Designing an antibody Fv against a Crocosphaera DUF4314 protein

The starting design was an antibody Fv, a pair of heavy and light variable domains, set against a DUF4314 domain-containing protein from Crocosphaera. All structures and effects described here came from computation, not from experiment.

Target sequence: MNAEINRIKQKFPNGTRIELIALEDPYTKLKTGDTGTVDFVDDTGQIHMKWDTGSNLALIPGEDSFKIIEKPKSSTVL

Starting design: VH: QVQLVQSGAEVKKPGSSVKVSCKASGGTFRHSIISWVRQAPGQGLEWMGGIIVLYDIANYAQKFQGRVTITADESTSTAYMELSSLRSEDTAVYYCARTELRELYKGLDVWGKGTTVTVSS VL: QSVLTQPPSVSAAPGQKVTISCSGSSSNIGSHAVSWYQQLPGTAPKLLIYDNNKRPSGIPDRFSGSKSGTSATLGITGLQTGDEADYYCGTWDSSVSFAVVFGGGTKLTVL

This is the structural model for those sequences.
Amino acid sequence: MNAEINRIKQKFPNGTRIELIALEDPYTKLKTGDTGTVDFVDDTGQIHMKWDTGSNLALIPGEDSFKIIEKPKSSTVL
Amino acid sequence: QVQLVQSGAEVKKPGSSVKVSCKASGGTFRHSIISWVRQAPGQGLEWMGGIIVLYDIANYAQKFQGRVTITADESTSTAYMELSSLRSEDTAVYYCARTELRELYKGLDVWGKGTTVTVSS
Amino acid sequence: QSVLTQPPSVSAAPGQKVTISCSGSSSNIGSHAVSWYQQLPGTAPKLLIYDNNKRPSGIPDRFSGSKSGTSATLGITGLQTGDEADYYCGTWDSSVSFAVVFGGGTKLTVL
């Protein structure tokens, strides 16, 4: 489990841009095609998001369908 | 809405085991972390352990390691906590509580009503 | 001994304000969202505050929370006799693997 969680953390660093394909949650207002930015991956392996819609709902790898649309940029702020 | 229904009160002898059930309704059970929290008479809350249902991975407080087993059955939406080698100080109310896997920041947002376990000779 | 430290009791008159402190460490409060739980006499705990300062639906705004560093605070204003309960802070602790840690609880008396 720890090795798999570390793999997820390496694949989805802070700033990664994600597009949602399908979510296994009947009560969410998130929809196919919504985009957001990865905040962090928690110690249970869930991908915490800052969705452009304002939602913070996390993604569950292996349950939800989603794709990376942009890798994180340098964290340089001017 | 998620509800947790626990099995009924139990009276046990020292040295025996108890297995408490926690049946979930509503929500998506496999996206839950089910925690077990006990409270002895007049005492505070004590986390015993929990299970990430989706991954079937349990973690236990060091105090209970070796005596407690936490399991889950997705087909019945039921989690179980079994405590072995019972002693009088194990007399307590045993709660199950749920955390949504997608929202760890919400903590234990749904609680069962508790199961009283009395250990007496 | 509880992992998080709370005062064992607080009291105040109806209509007044109290605060309840919760002190932890970098592996718990310092790294994770804090929740507060209310336990009315003879009942199960219920979530009162989550994510440091957010209220679940149905919890009035006279209940508030905050976090600074490795400490958290629950505030209760406009005290009512129905607020007499035990209050627990809780959070995840990542010092080993996932685990929940609680404060020892604070008994609120409304005189």

Binder residues carry the prefix H: or L: for the heavy or light chain, and target residues have no prefix. Numbering is sequential along each chain.

The heavy chain made most of the modelled interface. In CDR-H3, H:Arg102 lay against Leu23, Leu57, Ala58 and Ile60, hydrogen-bonded to the backbone of Glu24 and Ala58, and formed a salt bridge with Asp64. Around it, H:Leu101 touched Gln46 and Ile60, H:Glu103 touched Leu57, and H:Leu104 rested on Asp42. In CDR-H1, H:Arg30 and H:His31 engaged Glu63. In CDR-H2, H:Tyr55 hydrogen-bonded to Gln46, while H:Ile52, H:Leu54 and H:Ile57 met Thr44, Glu63 and Met1, respectively. The light chain contributed L:Phe98, against Thr44.

Each step was built on and compared with the reference, meaning the best design up to that point.

1. Introduced into the starting design, L:Phe98→Tyr produced no net change in predicted binding. The phenylalanine in CDR-L3 had rested on Thr44, whereas tyrosine, with its added hydroxyl, found no lasting contact. That contact therefore seemed to contribute little. The swap was not kept.

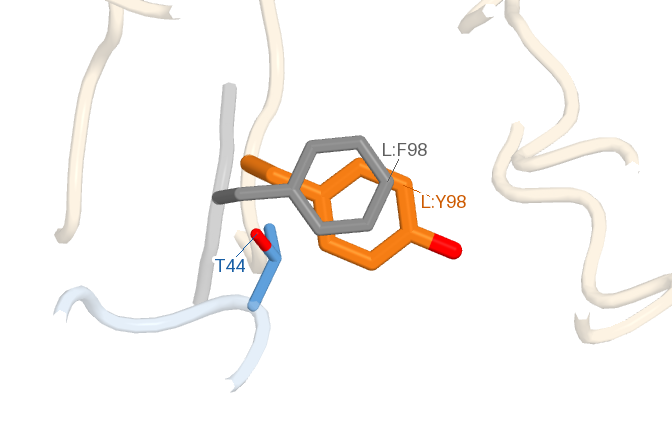
L:Phe98→Tyr beside Thr44, with the old side chain in gray, the new one in orange and the target in blue. These views use one predicted model apiece and draw its polar contacts as dashes; the text follows the consensus of the predictions, so the two can differ.

2. The variant H:Arg30→Ser/H:Leu101→Tyr had far lower predicted affinity than the reference. It could not be placed reliably on the target, so its contacts were unknown. Serine lacks the charge that had paired with Glu63, and tyrosine may have been too bulky beside Gln46 and Ile60. Either could have been responsible, and both were dropped.

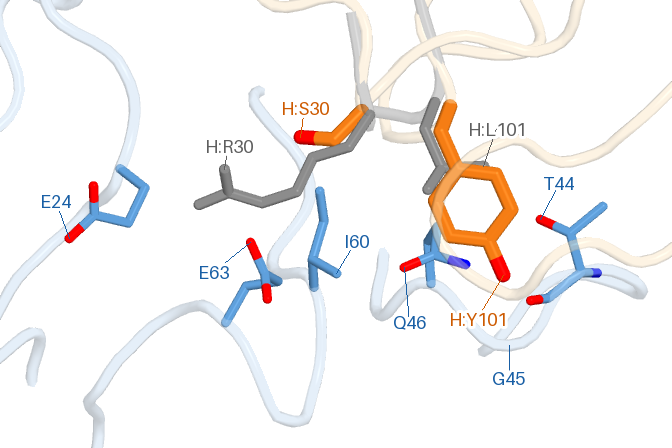
H:Arg30→Ser/H:Leu101→Tyr laid onto the earlier design's pose, near Gln46, Ile60 and Glu63.

3. As a result of H:Thr28→Phe/H:Leu101→Ser, much predicted affinity was lost. Again no dependable binding arrangement emerged. H:Thr28 in CDR-H1 had made no stable contact, so suspicion fell on removing the leucine's nonpolar surface from Gln46 and Ile60, although the new phenylalanine could not be cleared. The reference stood.

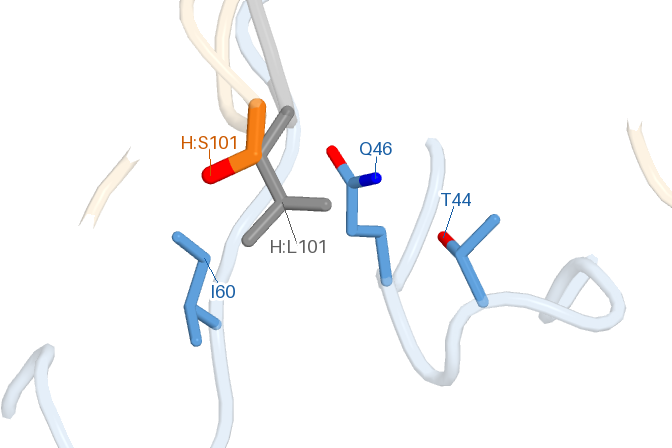
H:Leu101→Ser with Thr44, Gln46 and Ile60.

4. Binding was modelled for H:Arg30→Asn/H:Arg102→Ala, which hurt it severely. The variant's position on the target was uncertain. The two arginines had formed salt bridges with Glu63 and Asp64, which neutral residues cannot do, and alanine is also too short to cover the nonpolar patch around Leu23 and Leu57. These were plausible causes, and the pair was discarded.

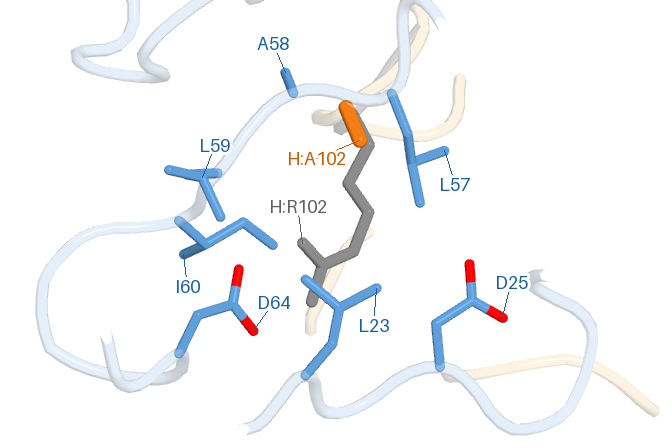
H:Arg102→Ala laid onto the earlier design's pose, among Leu23, Leu57, Ala58, Ile60 and Asp64.

5. Introduced into the reference, H:Leu101→Ile/H:Arg102→Lys produced a large loss in predicted binding. Although both swaps were conservative, no trustworthy pose remained. Isoleucine branches closer to the backbone than leucine, and lysine keeps arginine's charge without its flat, hydrogen-bonding guanidinium group. Shape apparently mattered at one or both positions, and neither swap was kept.

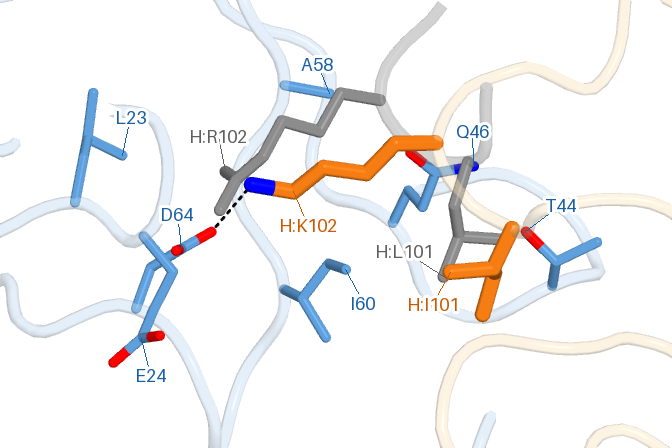
H:Leu101→Ile/H:Arg102→Lys with Glu24, Gln46, Ala58, Ile60 and Asp64.

6. For the variant H:Ile57→Thr, predicted affinity was higher than for the reference. The isoleucine had touched Met1, while threonine held no steady contact in this model. H:Arg30 also stopped packing against Glu63, though their salt bridge remained. A smaller, polar residue may have suited this edge of CDR-H2, but the contacts did not explain the gain. This variant became the reference.

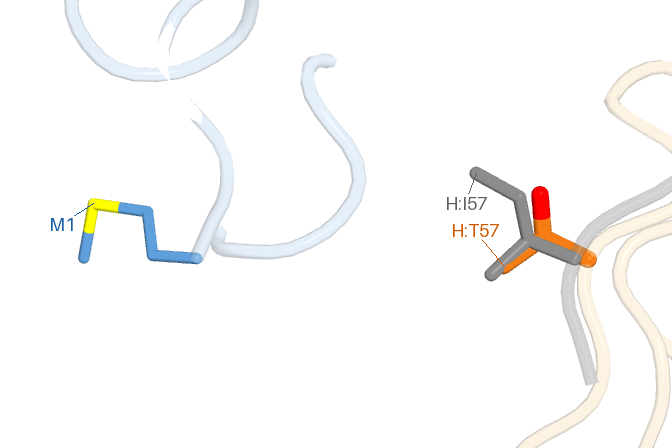
H:Ile57→Thr beside Met1.

7. As a result of H:Tyr105→Arg/L:Trp92→Asn, predicted affinity was gained. The CDR-H3 tyrosine had only grazed His48, Asn56 and Leu57, whereas arginine settled against Phe40. Arginine generally sits well on aromatic rings, and its charge may have suited this acidic target. Position L:92 in CDR-L3 had no stable contact before or after, but an indirect contribution remained possible. Both swaps were carried forward.

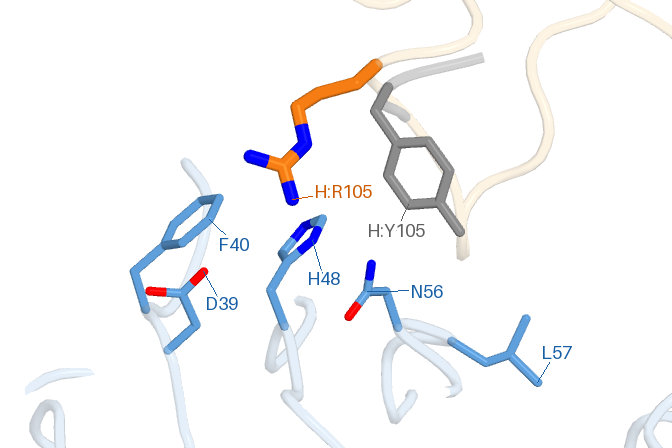
H:Tyr105→Arg with Asp39, Phe40, His48, Asn56 and Leu57.

8. Binding was computed for H:Arg30→His/H:Tyr55→Arg, which hurt it. Histidine made a hydrogen bond to Glu63 in place of the salt bridge. H:Arg55 retained a hydrogen bond to Gln46 and added one to the Thr44 backbone, but lacked the tyrosine's packing against Met1. Nearby, H:Leu54 shifted from Glu63 to Ile60. The new contacts apparently did not repay what was lost, and the reference was retained.

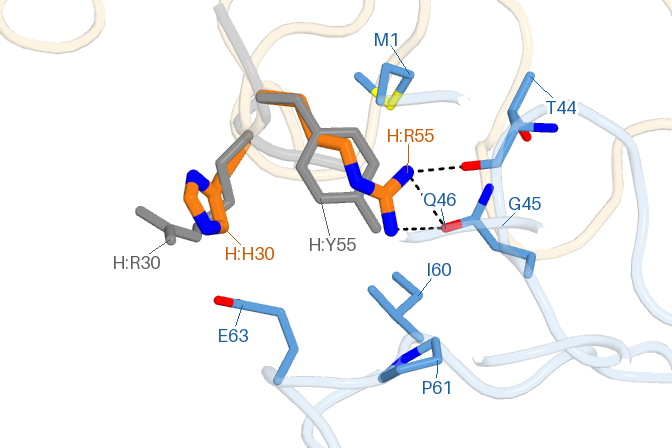
H:Arg30→His/H:Tyr55→Arg with Met1, Thr44, Gln46 and Glu63.

9. Introduced into the reference, H:Ser32→Asn left predicted binding about the same. Neither residue at this CDR-H1 position engaged the target consistently. H:Arg30 gained a salt bridge with Glu24, but this brought no net benefit, and the swap was not adopted.

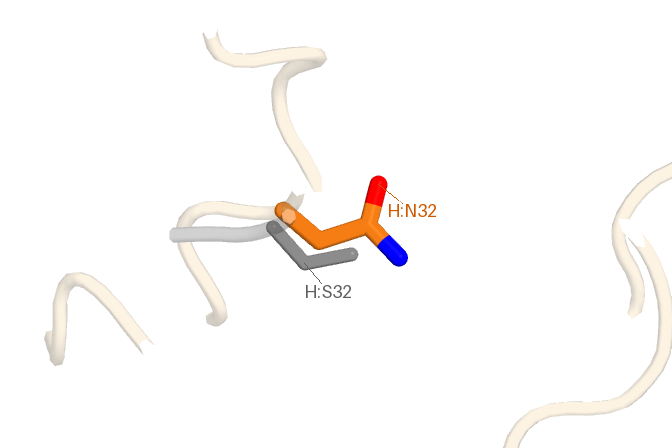
H:Ser32→Asn, with no target residue close enough to be drawn.

10. The variant H:Val53→Pro/H:Leu104→Ser showed higher predicted affinity than the reference. The leucine had pressed against Asp42 and Thr44, while serine only brushed Asp42 and His48. Covering a carboxylate with a nonpolar group can be costly, so serine may have relieved that penalty. Position H:53 had no lasting contact in either form, though proline might have stiffened CDR-H2. The effects could not be separated, and both swaps entered the reference.

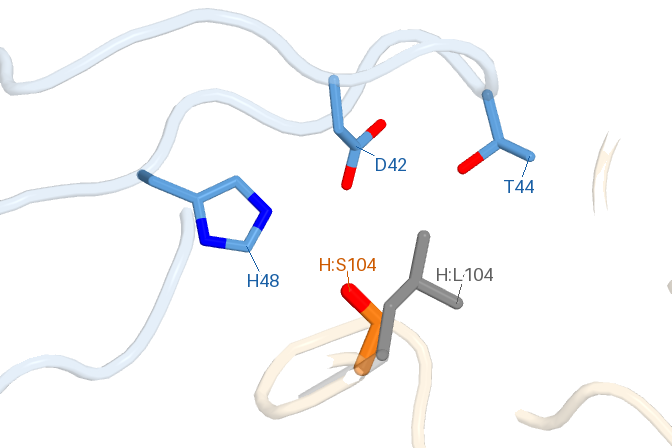
H:Leu104→Ser with Asp42, Thr44 and His48.

11. As a result of H:Tyr55→Phe/H:Arg102→His, predicted affinity fell sharply. Phenylalanine, having no hydroxyl, lost the hydrogen bond to Gln46 and only skimmed the surface. H:His102 kept the main-chain hydrogen bond with Ala58, but lost the contacts with Leu23 and the Glu24 backbone, and its link to Asp64 became a hydrogen bond instead of a salt bridge. In addition, H:Glu103 came close to the like-charged Asp25, and L:Phe98 left Thr44. Several of these changes probably added up, and the pair was rejected.

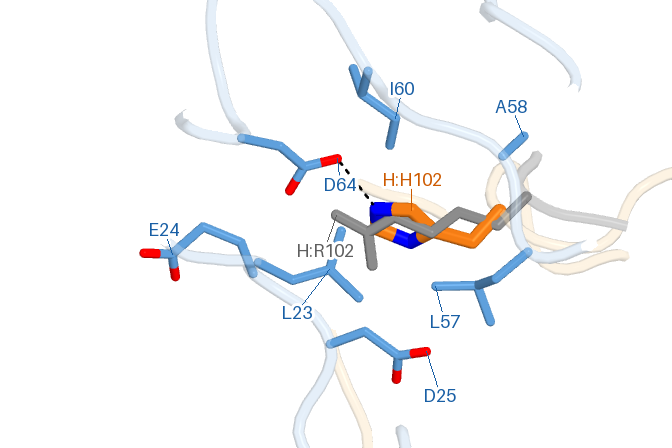
H:Arg102→His with Leu23, Glu24, Asp25, Ala58 and Asp64.

12. Binding was modelled for H:Glu100→Asn, which helped it. This CDR-H3 position made no stable target contact with either side chain, and neighbouring H:Leu101 lost its contact with Ile60, so the contacts offered no explanation. Removing a negative charge may have eased repulsion from the acidic target or altered the loop's preferred shape. The swap was carried forward.

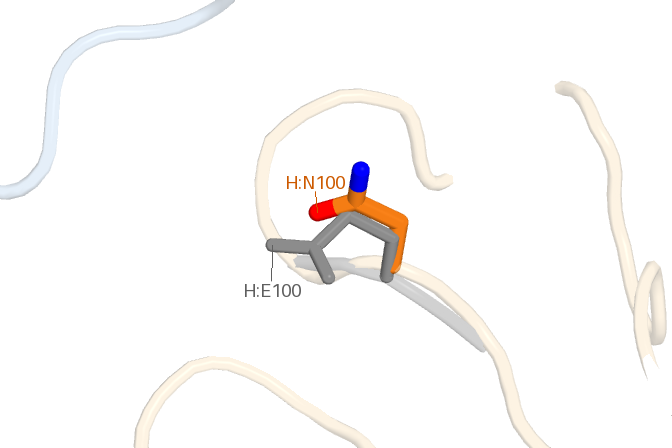
H:Glu100→Asn, with no target residue near enough to show.

13. Introduced alone into the reference, H:Arg102→Leu produced a large loss in predicted binding. The Fv no longer took up a well-defined position. Leucine could in principle have packed against Leu23, Leu57 and Ile60, but its side chain could neither donate hydrogen bonds to the target backbone nor pair with Asp64. Nonpolar bulk by itself appeared insufficient, and the arginine stayed.

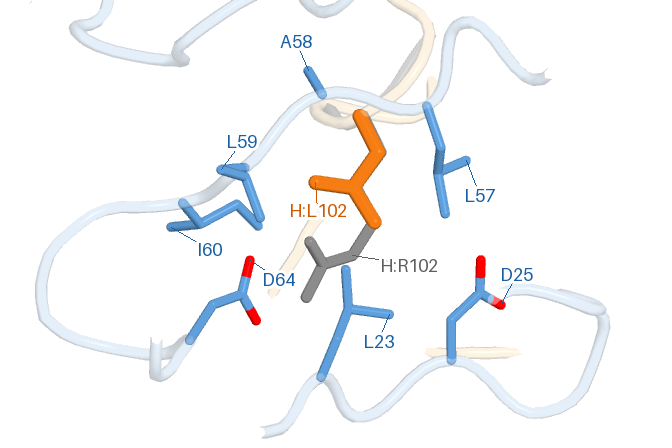
H:Arg102→Leu laid onto the earlier design's pose, among Leu23, Leu57, Ile60 and Asp64.

14. The variant H:Tyr55→Ile had lower predicted affinity than the reference. Tyrosine had both leaned on Met1 and hydrogen-bonded to Gln46, and isoleucine sustained neither contact. Together with the arginine and phenylalanine tried earlier in pairs, this suggested that the site favored a ring and a polar tip in one side chain. Tyrosine was retained.

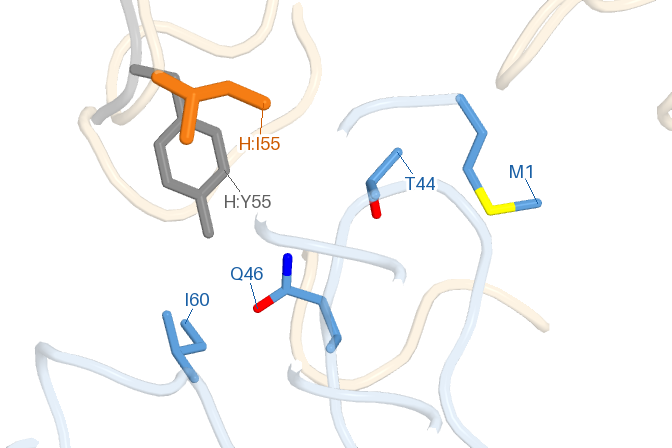
H:Tyr55→Ile with Met1, Thr44, Gln46 and Ile60.

15. As a result of L:Ser97→Arg, predicted affinity was neither gained nor lost. The CDR-L3 serine had scarcely reached Asp43 and Thr44. Arginine lay against both, as well as Met1 and Ile5, and hydrogen-bonded to Asn2 and the Asp43 backbone. The cost of ordering and desolvating a long, charged side chain may have cancelled the benefit. The swap was not kept.

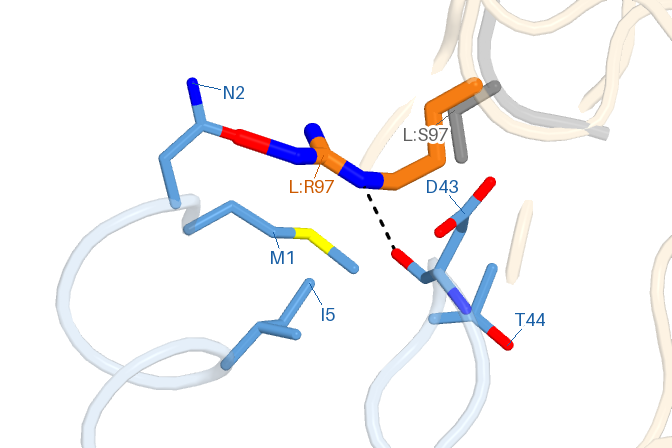
L:Ser97→Arg with Met1, Asn2, Ile5, Asp43 and Thr44.

The best design overall was the reference established in step 12, which carried H:Val53→Pro/H:Ile57→Thr/H:Glu100→Asn/H:Leu104→Ser/H:Tyr105→Arg/L:Trp92→Asn. Its predicted binding was far better than that of the start, and its interface was modelled with confidence.

Final design: VH: QVQLVQSGAEVKKPGSSVKVSCKASGGTFRHSIISWVRQAPGQGLEWMGGIIPLYDTANYAQKFQGRVTITADESTSTAYMELSSLRSEDTAVYYCARTNLRESRKGLDVWGKGTTVTVSS VL: QSVLTQPPSVSAAPGQKVTISCSGSSSNIGSHAVSWYQQLPGTAPKLLIYDNNKRPSGIPDRFSGSKSGTSATLGITGLQTGDEADYYCGTNDSSVSFAVVFGGGTKLTVL

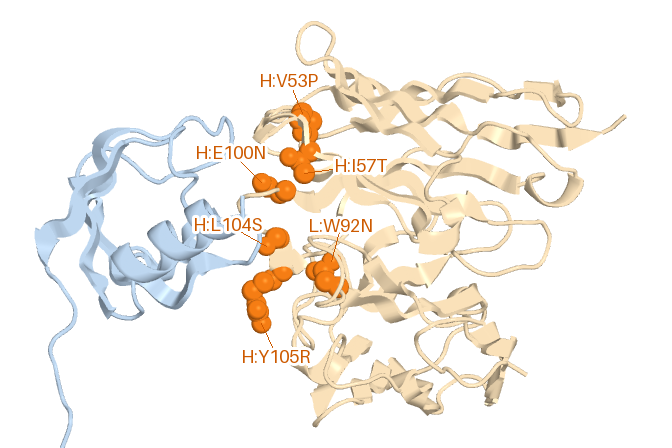
The whole final complex, with the target in pale blue, the binder in pale orange and the side chains that differ from the start as orange spheres.

The central contacts of the starting design survived. In the final model, H:Thr57 touched Met1 and the H:Gly27 backbone hydrogen-bonded to Tyr27, while the packing of H:Arg105 against Phe40 was no longer among the steady contacts.

For this target, the predictions favored above all an arginine at H:102, able to lie across Leu23, Leu57 and Ile60 while bonding to the target backbone and Asp64. They also favored tyrosine at H:55, spanning Met1 and Gln46. Leucine at H:101 against Gln46 and arginine at H:30 opposite Glu63 looked worth preserving, although each was changed only alongside another residue. H:His31, H:Ile52, H:Leu54 and H:Glu103 supported the interface but were never varied.

The predicted gains came from around this core, in variants with small polar residues at H:57 and H:104 or a less negative CDR-H3, sometimes with an accompanying swap that may have shared the credit. The predictions argued against replacing H:Arg102 or H:Tyr55, against assuming that conservative swaps in the core were safe, and against treating extra contacts at the rim as evidence of tighter binding.